Changing a minibinder against a Sphingopyxis HTH crp-type domain-containing protein

Target sequence: MNVVVRCIWDHREDDMSSDVTRLSQWMDHHRTRMELGPLSILIRKLLSHSLLSTDDQQAIAALPHKLRRLQPGESILREGDQAEICPVLLSGFAYRQKVASDGGRQIVALKLPGDALDLQSLYLEKADHDIRMLTTAEMALVPLAAMEQLTIKRPAVARAVLIDILVEASIGREWLLNIGRRNALARLAHLLCELHDRVSDIASEASEYFEIPLTQEQLADLLGLTPVHINRMVRQLEKMGAIGRPSRSLTILNLSELAKISKFSSAYLHRNNVSGV

Starting binder, 92 residues: SDKEEEYEMLNKEANGVAHFIMRLAKRAKGNHEKDRQKILKKLEKILKKIKKAEKEKDIDKKIELINEILNEILKTAEEFVAVYKLEKAEAQ

This is the structural model for those sequences.
């Protein structure tokens, strides 16, 4: 079963309001891209948690890069690699995984448009995980050396990179809490709330809805459950009216109910709180 | 190859956003039907421009054309959002 997350707001409001919001988000991102180029999406991501001057933003925008398209399942980083590039995800989705000695895998992070996929390679010599494409993905391949030089020359950029890494660590701790302490229903509901929050924060393709194709196996590997258990939890959320399954997709019908089940709080995502001045 | 991939990404985006605005303009209701019809006609012309750009043989010119088209889509999107906000305010 391919699980697709579709964001649907309150059905009693104007059905068009969420679609117009998505159009407005595309408009803002396209304006920024016109001024700053393809790396504008990374700049917007960093601005969500950091302060960058106009000069800092221009310097990031001026980084050299090559555009590249990757297919689902392709790797851009393998455990043991010494990376030479810092990929920036422009469209599509990717994930980090680790594989246990028995061949079992754990998905330990999802990466969204705007994310730099491997900032840790600026500081660590060898990759300790894999990064693979969940979907067809378009990316900008920035030379790692160029990114490193920018962080040396511009302290605000170095700080933004550090904060981005710290935010990902915070998400990792929340995923650990999810797997270690939340029951199966709450785990699934929490993940859906987080994906909704993170997807709503990005200007992605202007489509009628977002779809994140996750198989039962991928959800199981992400949530520390079996595919059979995932299927039962999806069915239970559907019976409660919190989600729907039009066709083979999974659609959020009642975000408030999912948040109640999981006790979701977005505080660990640290949006706009770095200025915490 | 890199430029062809860039063009394909931009072409897919232009087609997607143009069709998305068209669907919204057809669903919308209110007192500004003439403005919505003008928007729909602009989008039809934009889709024709996308098809014409696909026929261009020079990849650098194709990319230039599709970026110009994306800017036209942006301006048309601004027009649609302005009309939508007016009609929403009038319905209250």
């Amino acid at each position: 079963m391919n699980v697709v997350v579709r964001c649907i707001w309150d059905h009693r409001e104007d059905d068009m309001s969420s679609d117009v919001t998505r159009l407005s988000q595309w408009m803002d991102h396209h304006r920024t891209r016109m001024e700053l180029g393809p790396l504008s999406i990374l700049i917007r991501k960093l601005l969500s948690h950091s302060l960058l001057s106009t000069d800092d933003q221009q310097a990031i925008a001026a980084l050299p890069h090559k555009l590249r398209r990757l297919q689902p399942g392709e790797s851009i980083l393998r455990e043991g690699d010494q990376a030479e590039i810092c990929p920036v995800l422009l469209s599509g989705f990717a994930y980090r995984q680790k594989v246990a000695s028995d061949g079992g895998r754990q998905i330990v992070a999802l990466k969204l448009p705007g994310d730099a996929l491997d900032l840790q390679s600026l500081y660590l010599e060898k990759a300790d995980h894999d990064i693979r494409m969940l979907t067809t993905a378009e990316m900008a391949l920035v030379p790692l050396a160029a990114m490193e030089q920018l962080t040396i020359k511009r302290p605000a950029v170095a700080r933004a990179v550090l904060i981005d890494i710290l935010v990902e660590a915070s998400i990792g701790r929340e995923w650990l809490l999810n797997i270690g302490r939340r029951n199966a229903l709450a785990r699934l509901a929490h993940l859906l709330c987080e994906l909704h929050d993170r997807v709503s924060d990005i200007a992605s393709e202007a489509s009628e809805y977002f779809e994140i194709p996750l198989t039962q196996e991928q959800l199981a590997d992400l949530l520390g459950l079996t595919p059979v258990h995932i299927n039962r939890m999806v069915r239970q959320l559907e019976k409660m009216g919190a989600i729907g399954r039009p066709s083979r997709s999974l659609t959020i019908l009642n975000l408030s109910e999912l948040a109640k089940i999981s006790k979701f709080s977005s505080a660990y995502l640290h949006r706009n709180n770095v200025s915490g001045v | 190859s890199d430029k062809e991939e860039e063009y394909e990404m931009l072409n897919k985006e232009a087609n997607g956003v143009a069709h998305f605005i068209m669907r919204l303009a057809k669903r919308a209701k209110g007192n500004h039907e003439k403005d919505r019809q003008k928007i729909l006609k602009k989008l039809e012309k934009i889709l024709k421009k996308i098809k014409k750009a696909e026929k261009e043989k020079d990849i650098d010119k194709k990319i230039e054309l599709i970026n110009e088209i994306l800017n036209e889509i942006l301006k048309t999107a601004e027009e649609f959002v302005a009309v939508y906000k007016l009609e929403k305010a009038e319905a209250q």

All structures and outcomes here come from computed predictions, not from measurements.

Does the E13L+N71Y+K88Y variant improve predicted binding over the starting binder?

Result: No, a predicted regression. Binder E13 hydrogen-bonds to target W26 and forms a salt bridge with R33; leucine can do neither and rests against target W9. Binder Y71 trades a hydrogen bond to target H30 for contact with M34, while Y88 finds no lasting partner. The lost polar bonds probably outweigh the new packing, and the starting design stays.

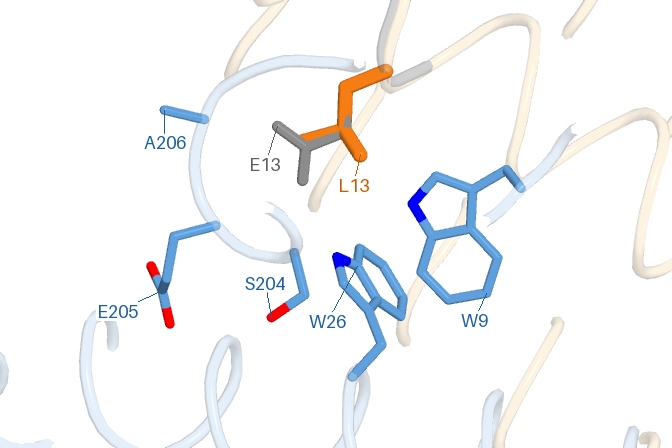
E13L near target W9 and W26, with the old side chain gray, the new one orange and target residues blue. Dashes in these pictures mark polar contacts in a single prediction; some don't hold up in repeat predictions, and the text doesn't count them.

Is E6Y+G16L+E78Y expected to make this a weaker binder?

Result: Not weaker, just about equivalent in the prediction. On the first helix, binder position 6 loses target L67, while L16 reaches target M1 and W9. On the third, Y78 keeps target M27 but gives up the salt bridge to R31. Gains and losses may cancel, and nothing is carried forward.

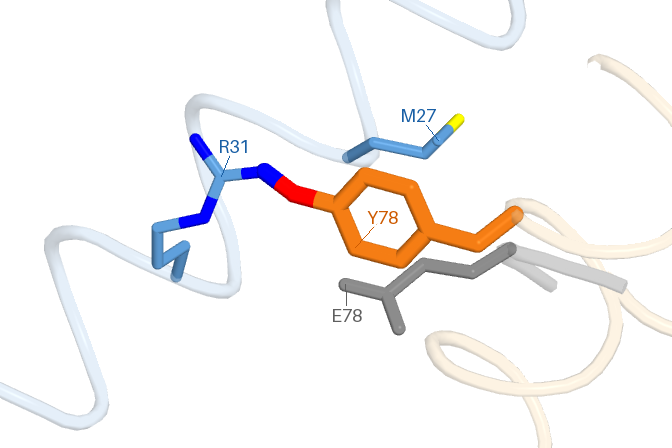
E78Y with target M27 and R31.

What is the call on R23N+E78M: keep, cut, or indifferent?

Result: Indifferent; predicted binding is flat. Binder position 23 loses its salt bridge to target E208, and position 78 loses its bridge to target R31, though methionine still lies against M27. Neither bridge appears essential. The starting design remains the best design so far.

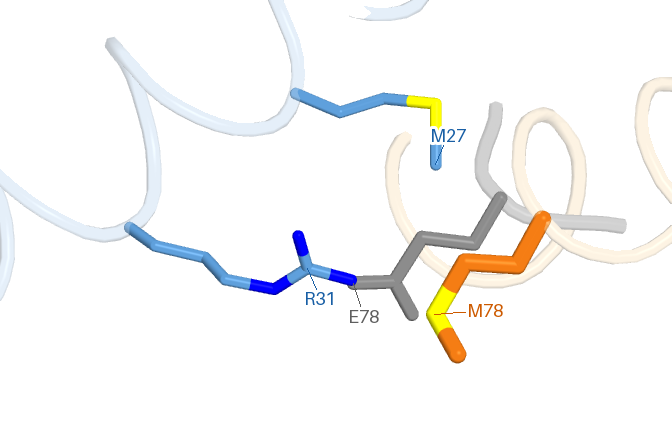
E78M with target M27 and R31.

How would you characterise the effect of K12D+G16A+K85Q on binding?

Result: Favourable: predicted binding improves. Binder K12 has no lasting partner, whereas the negatively charged D12 pairs with target R69. A16 adds a methyl group against target W9, and alanine generally steadies a helix better than glycine. Position 85 stays clear of the target. The first two changes are the likelier contributors, but all three are carried forward in the best design so far.

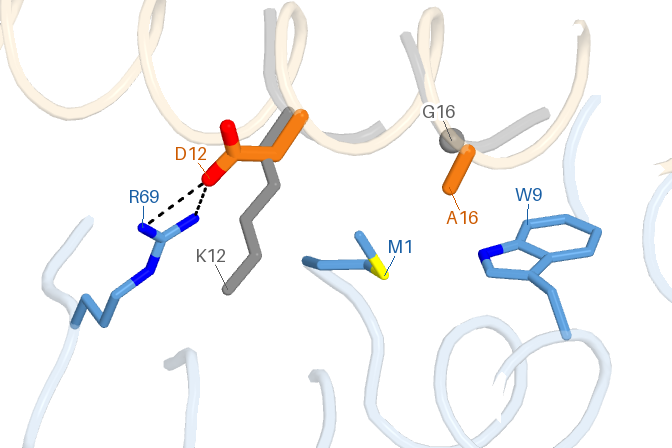
G16A and K12D with target M1, W9 and R69.

Is binding gained or reduced with F20K+L74Y?

Result: Reduced, by prediction. Binder F20 lies against target I8, D19 and L23, while lysine only brushes D19 and R22. Y74 keeps leucine's partners, target W26, M27, H30 and R31, but neighbouring binder L70 and E78 each lose a contact. Lost hydrophobic packing at 20 or crowding at 74 could be responsible. Both changes are dropped.

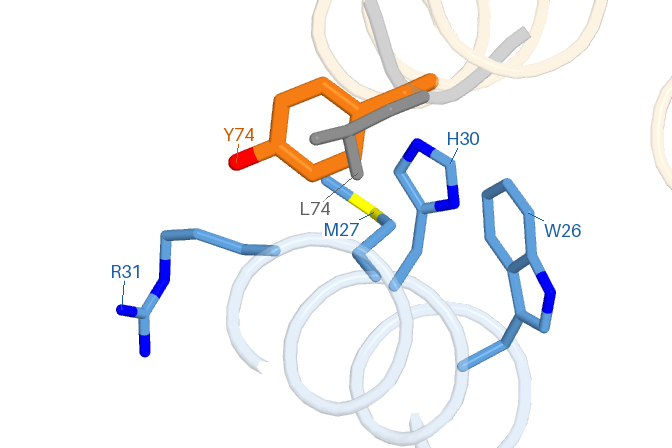
L74Y among target W26, M27, H30 and R31.

Does the E5Y+V17W variant represent an improvement in modelled binding?

Result: No, a modelled regression, so it is set aside. Binder W17 keeps valine's contact with target W26 and adds R22, L23 and S204 through A206. However, Y5 gives up a salt bridge to target R68 and a hydrogen bond to the R69 backbone, instead resting on R69 and E138. Binder D2 and E6 also lose target K66 and L67. Extra contacts mid-helix apparently cannot make up for loosening the helix's start.

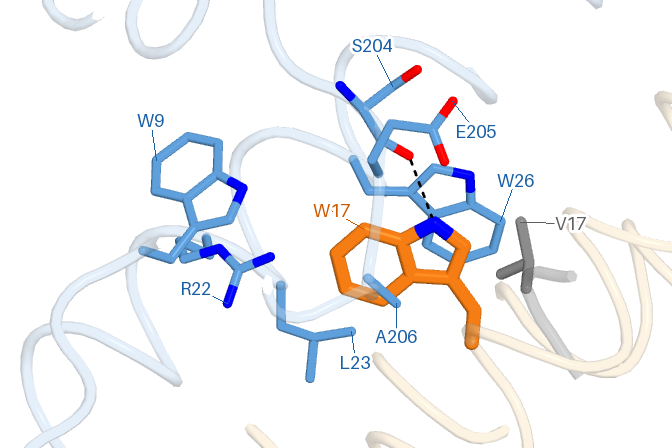
V17W with target R22, L23, W26 and S204 through A206.

Might A16N+A18V+H19R make this a weaker binder?

Result: Yes, a weaker binder in the prediction. Polar N16 loses alanine's contact with target W9, and binder F20 slips off target I8. Binder positions 18 and 19 hold no lasting contact before or after. Asparagine and valine also suit helices less well than alanine, which may contribute. The best design so far stands.

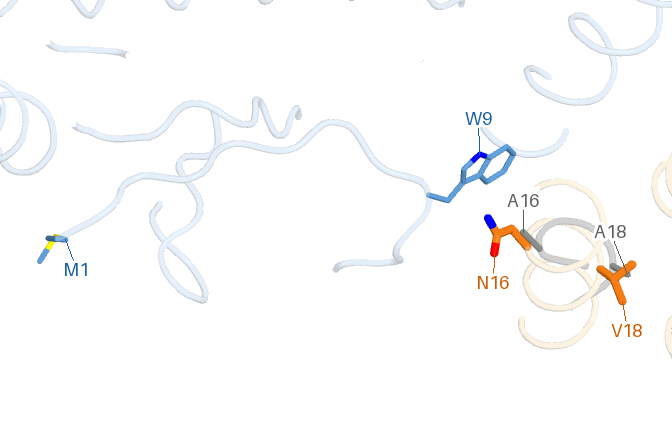
A16N and A18V with target M1 and W9.

Should E8Q+V17G+L74F be kept, cut, or treated with indifference?

Result: Cut; predicted binding worsens. Binder position 8 only grazes target R69 either way. Glycine at 17 removes the side chain that meets target W26 and may loosen the helix. F74 retains leucine's partners, but binder L70 loses target H30, just as in the Y74 design. That suggests a ring crowds this spot, though neither ring is tested alone.

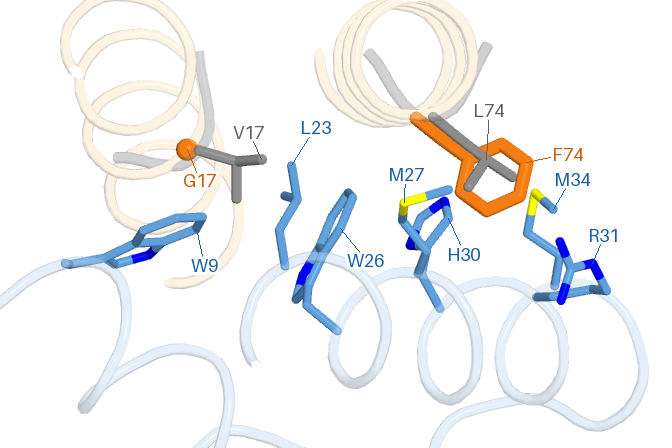
L74F and V17G with target W9, L23, W26, M27, H30 and R31.

What effect does F20Y+L24D have on binding?

Result: Unfavourable: predicted binding suffers, and the pair is discarded. Binder Y20 keeps target I8 but loses D19 and L23. Binder L24 lies against target M16 and D19; aspartate loses that packing and brings a like charge near D19. Binder R27 also loses both of those partners, and Y84 loses M16. This patch seems to prefer nonpolar side chains.

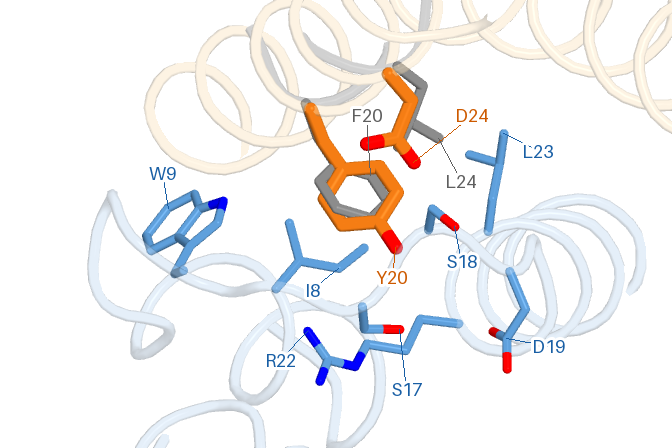
F20Y and L24D with target I8, D19 and L23.

With D2Y+E5D, is binding gained or reduced?

Result: Gained, according to the prediction. Binder position 2 gives up salt bridges to target K66 and R68, but tyrosine lies against both and reaches L141. The shorter D5 loses its bridge to target R68, yet still touches it and hydrogen-bonds to the R69 backbone. A ring covering these long side chains plausibly offers more than exposed charge pairs do. Both changes join the best design so far.

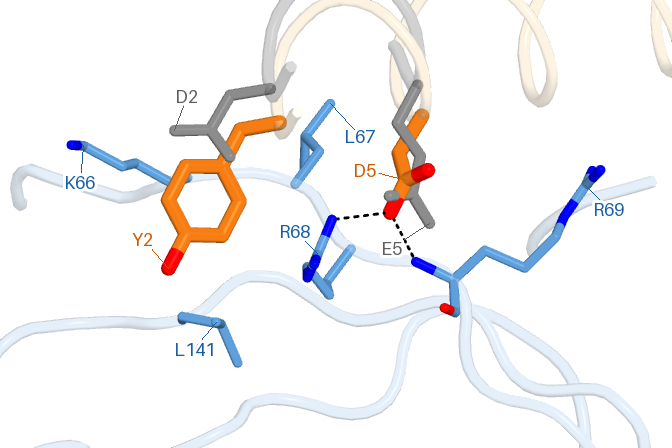
D2Y and E5D with target K66, L67, R68, R69 and L141.

Does the Y2D+D12K variant improve predicted binding?

Result: No, a large predicted regression, so Y2 and D12 stay. Both binder positions return to their starting residues. D2 loses the packing on target K66, R68 and L141 and only skims L67, while K12 loses the salt bridge to target R69. This supports the value of Y2 and D12 without separating their shares.

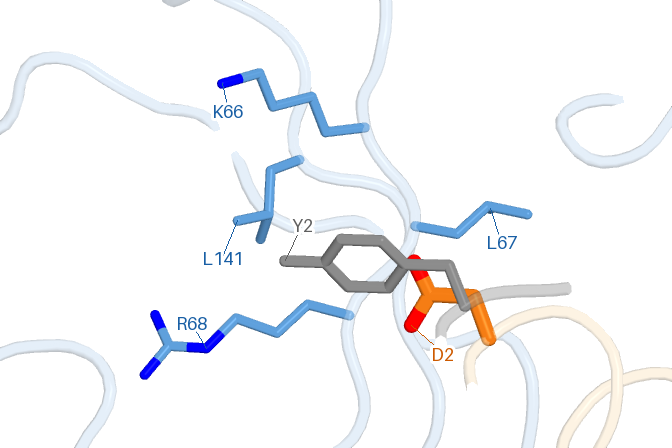
Y2D with target K66, L67, R68 and L141.

Would R23F+L86K make this a weaker binder?

Result: Not weaker; predicted binding is much the same. Binder R23 now only grazes target W9, and phenylalanine likewise only grazes target E13 and D19. Binder position 86 has no lasting partner as leucine or lysine. Both seem peripheral, and neither change is adopted.

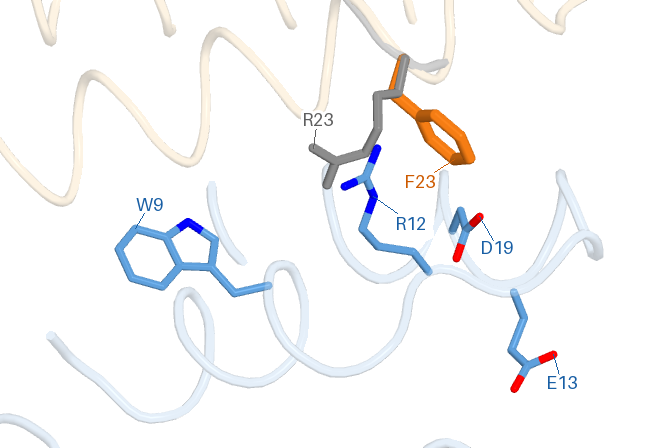
R23F with target W9, E13 and D19.

Keep, cut, or indifferent: what is the call on E8V+D12P+A77S?

Result: Cut; predicted binding worsens sharply. Binder V8 gains contact with target R69, but P12 loses the salt bridge to it, and proline tends to disrupt a helix. S77 keeps alanine's contacts with target L23 and M27 while placing a hydroxyl in nonpolar surroundings. Proline is the likeliest cause, though it is not isolated.

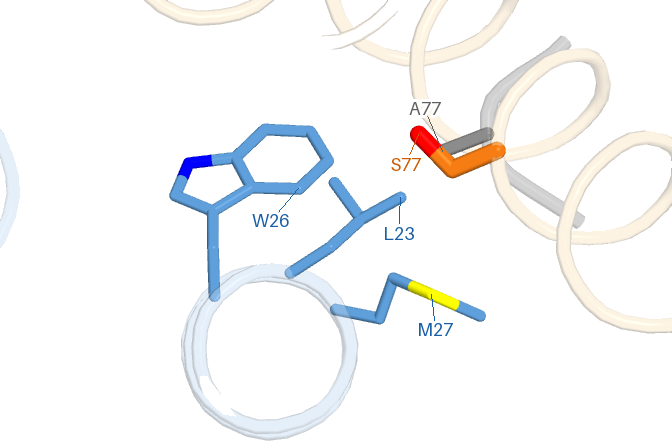
A77S with target L23, W26 and M27.

How does E6D+E78K+V81T affect binding?

Result: Very unfavourably: predicted binding suffers greatly, and the changes are dropped. Binder D6 still touches target L67. K78 keeps target M27 but replaces the salt bridge to R31 with a like charge. Since designs with uncharged Y78 or M78 hold level, repulsion is a better guess than the missing bridge alone. The more polar T81 also loses valine's firm contact with target M27.

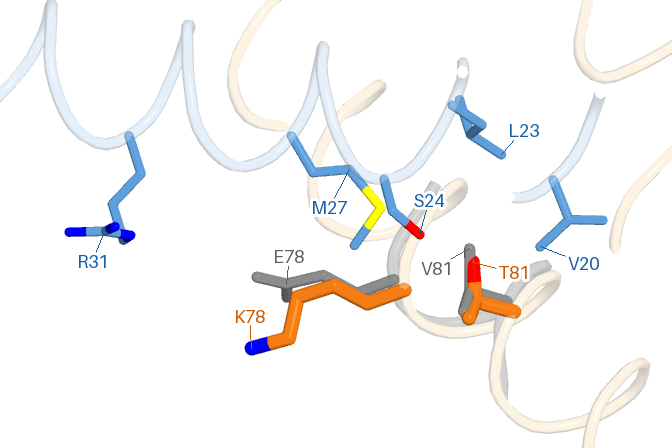
V81T and E78K with target V20, L23, S24, M27 and R31.

The best design overall carries D2Y+E5D+K12D+G16A+K85Q. Its modelled interface is confident, and it is predicted to bind far better than the start.

Final sequence: SYKEDEYEMLNDEANAVAHFIMRLAKRAKGNHEKDRQKILKKLEKILKKIKKAEKEKDIDKKIELINEILNEILKTAEEFVAVYQLEKAEAQ

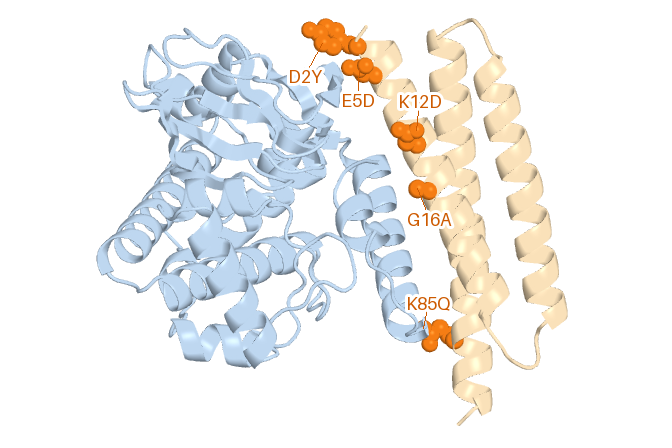
The whole final complex, with the target pale blue, the binder pale orange and side chains that differ from the start as orange spheres.

The predictions favour a binder that holds both the target's K66 to R69 strand and its helical face, although every change here is judged in combination. At the strand, they favour binder Y2 against target K66, R68 and L141, D5 bonded to the R69 backbone, and acidic D12 paired with R69. Binder E13 and N71 supply polar bonds to target W26, R33 and H30. Small A16 and nonpolar V17, F20, L24, L74, A77 and V81 cover target M1, W9, M16, L23, W26 and M27. Binder positions 23 and 86 appear tolerant, as does 78 with acidic or uncharged residues. The predictions discourage positive charge facing target R31 or R69, polar residues in the nonpolar core, bulky rings at binder positions 17 and 74, and new proline or glycine within the first helix.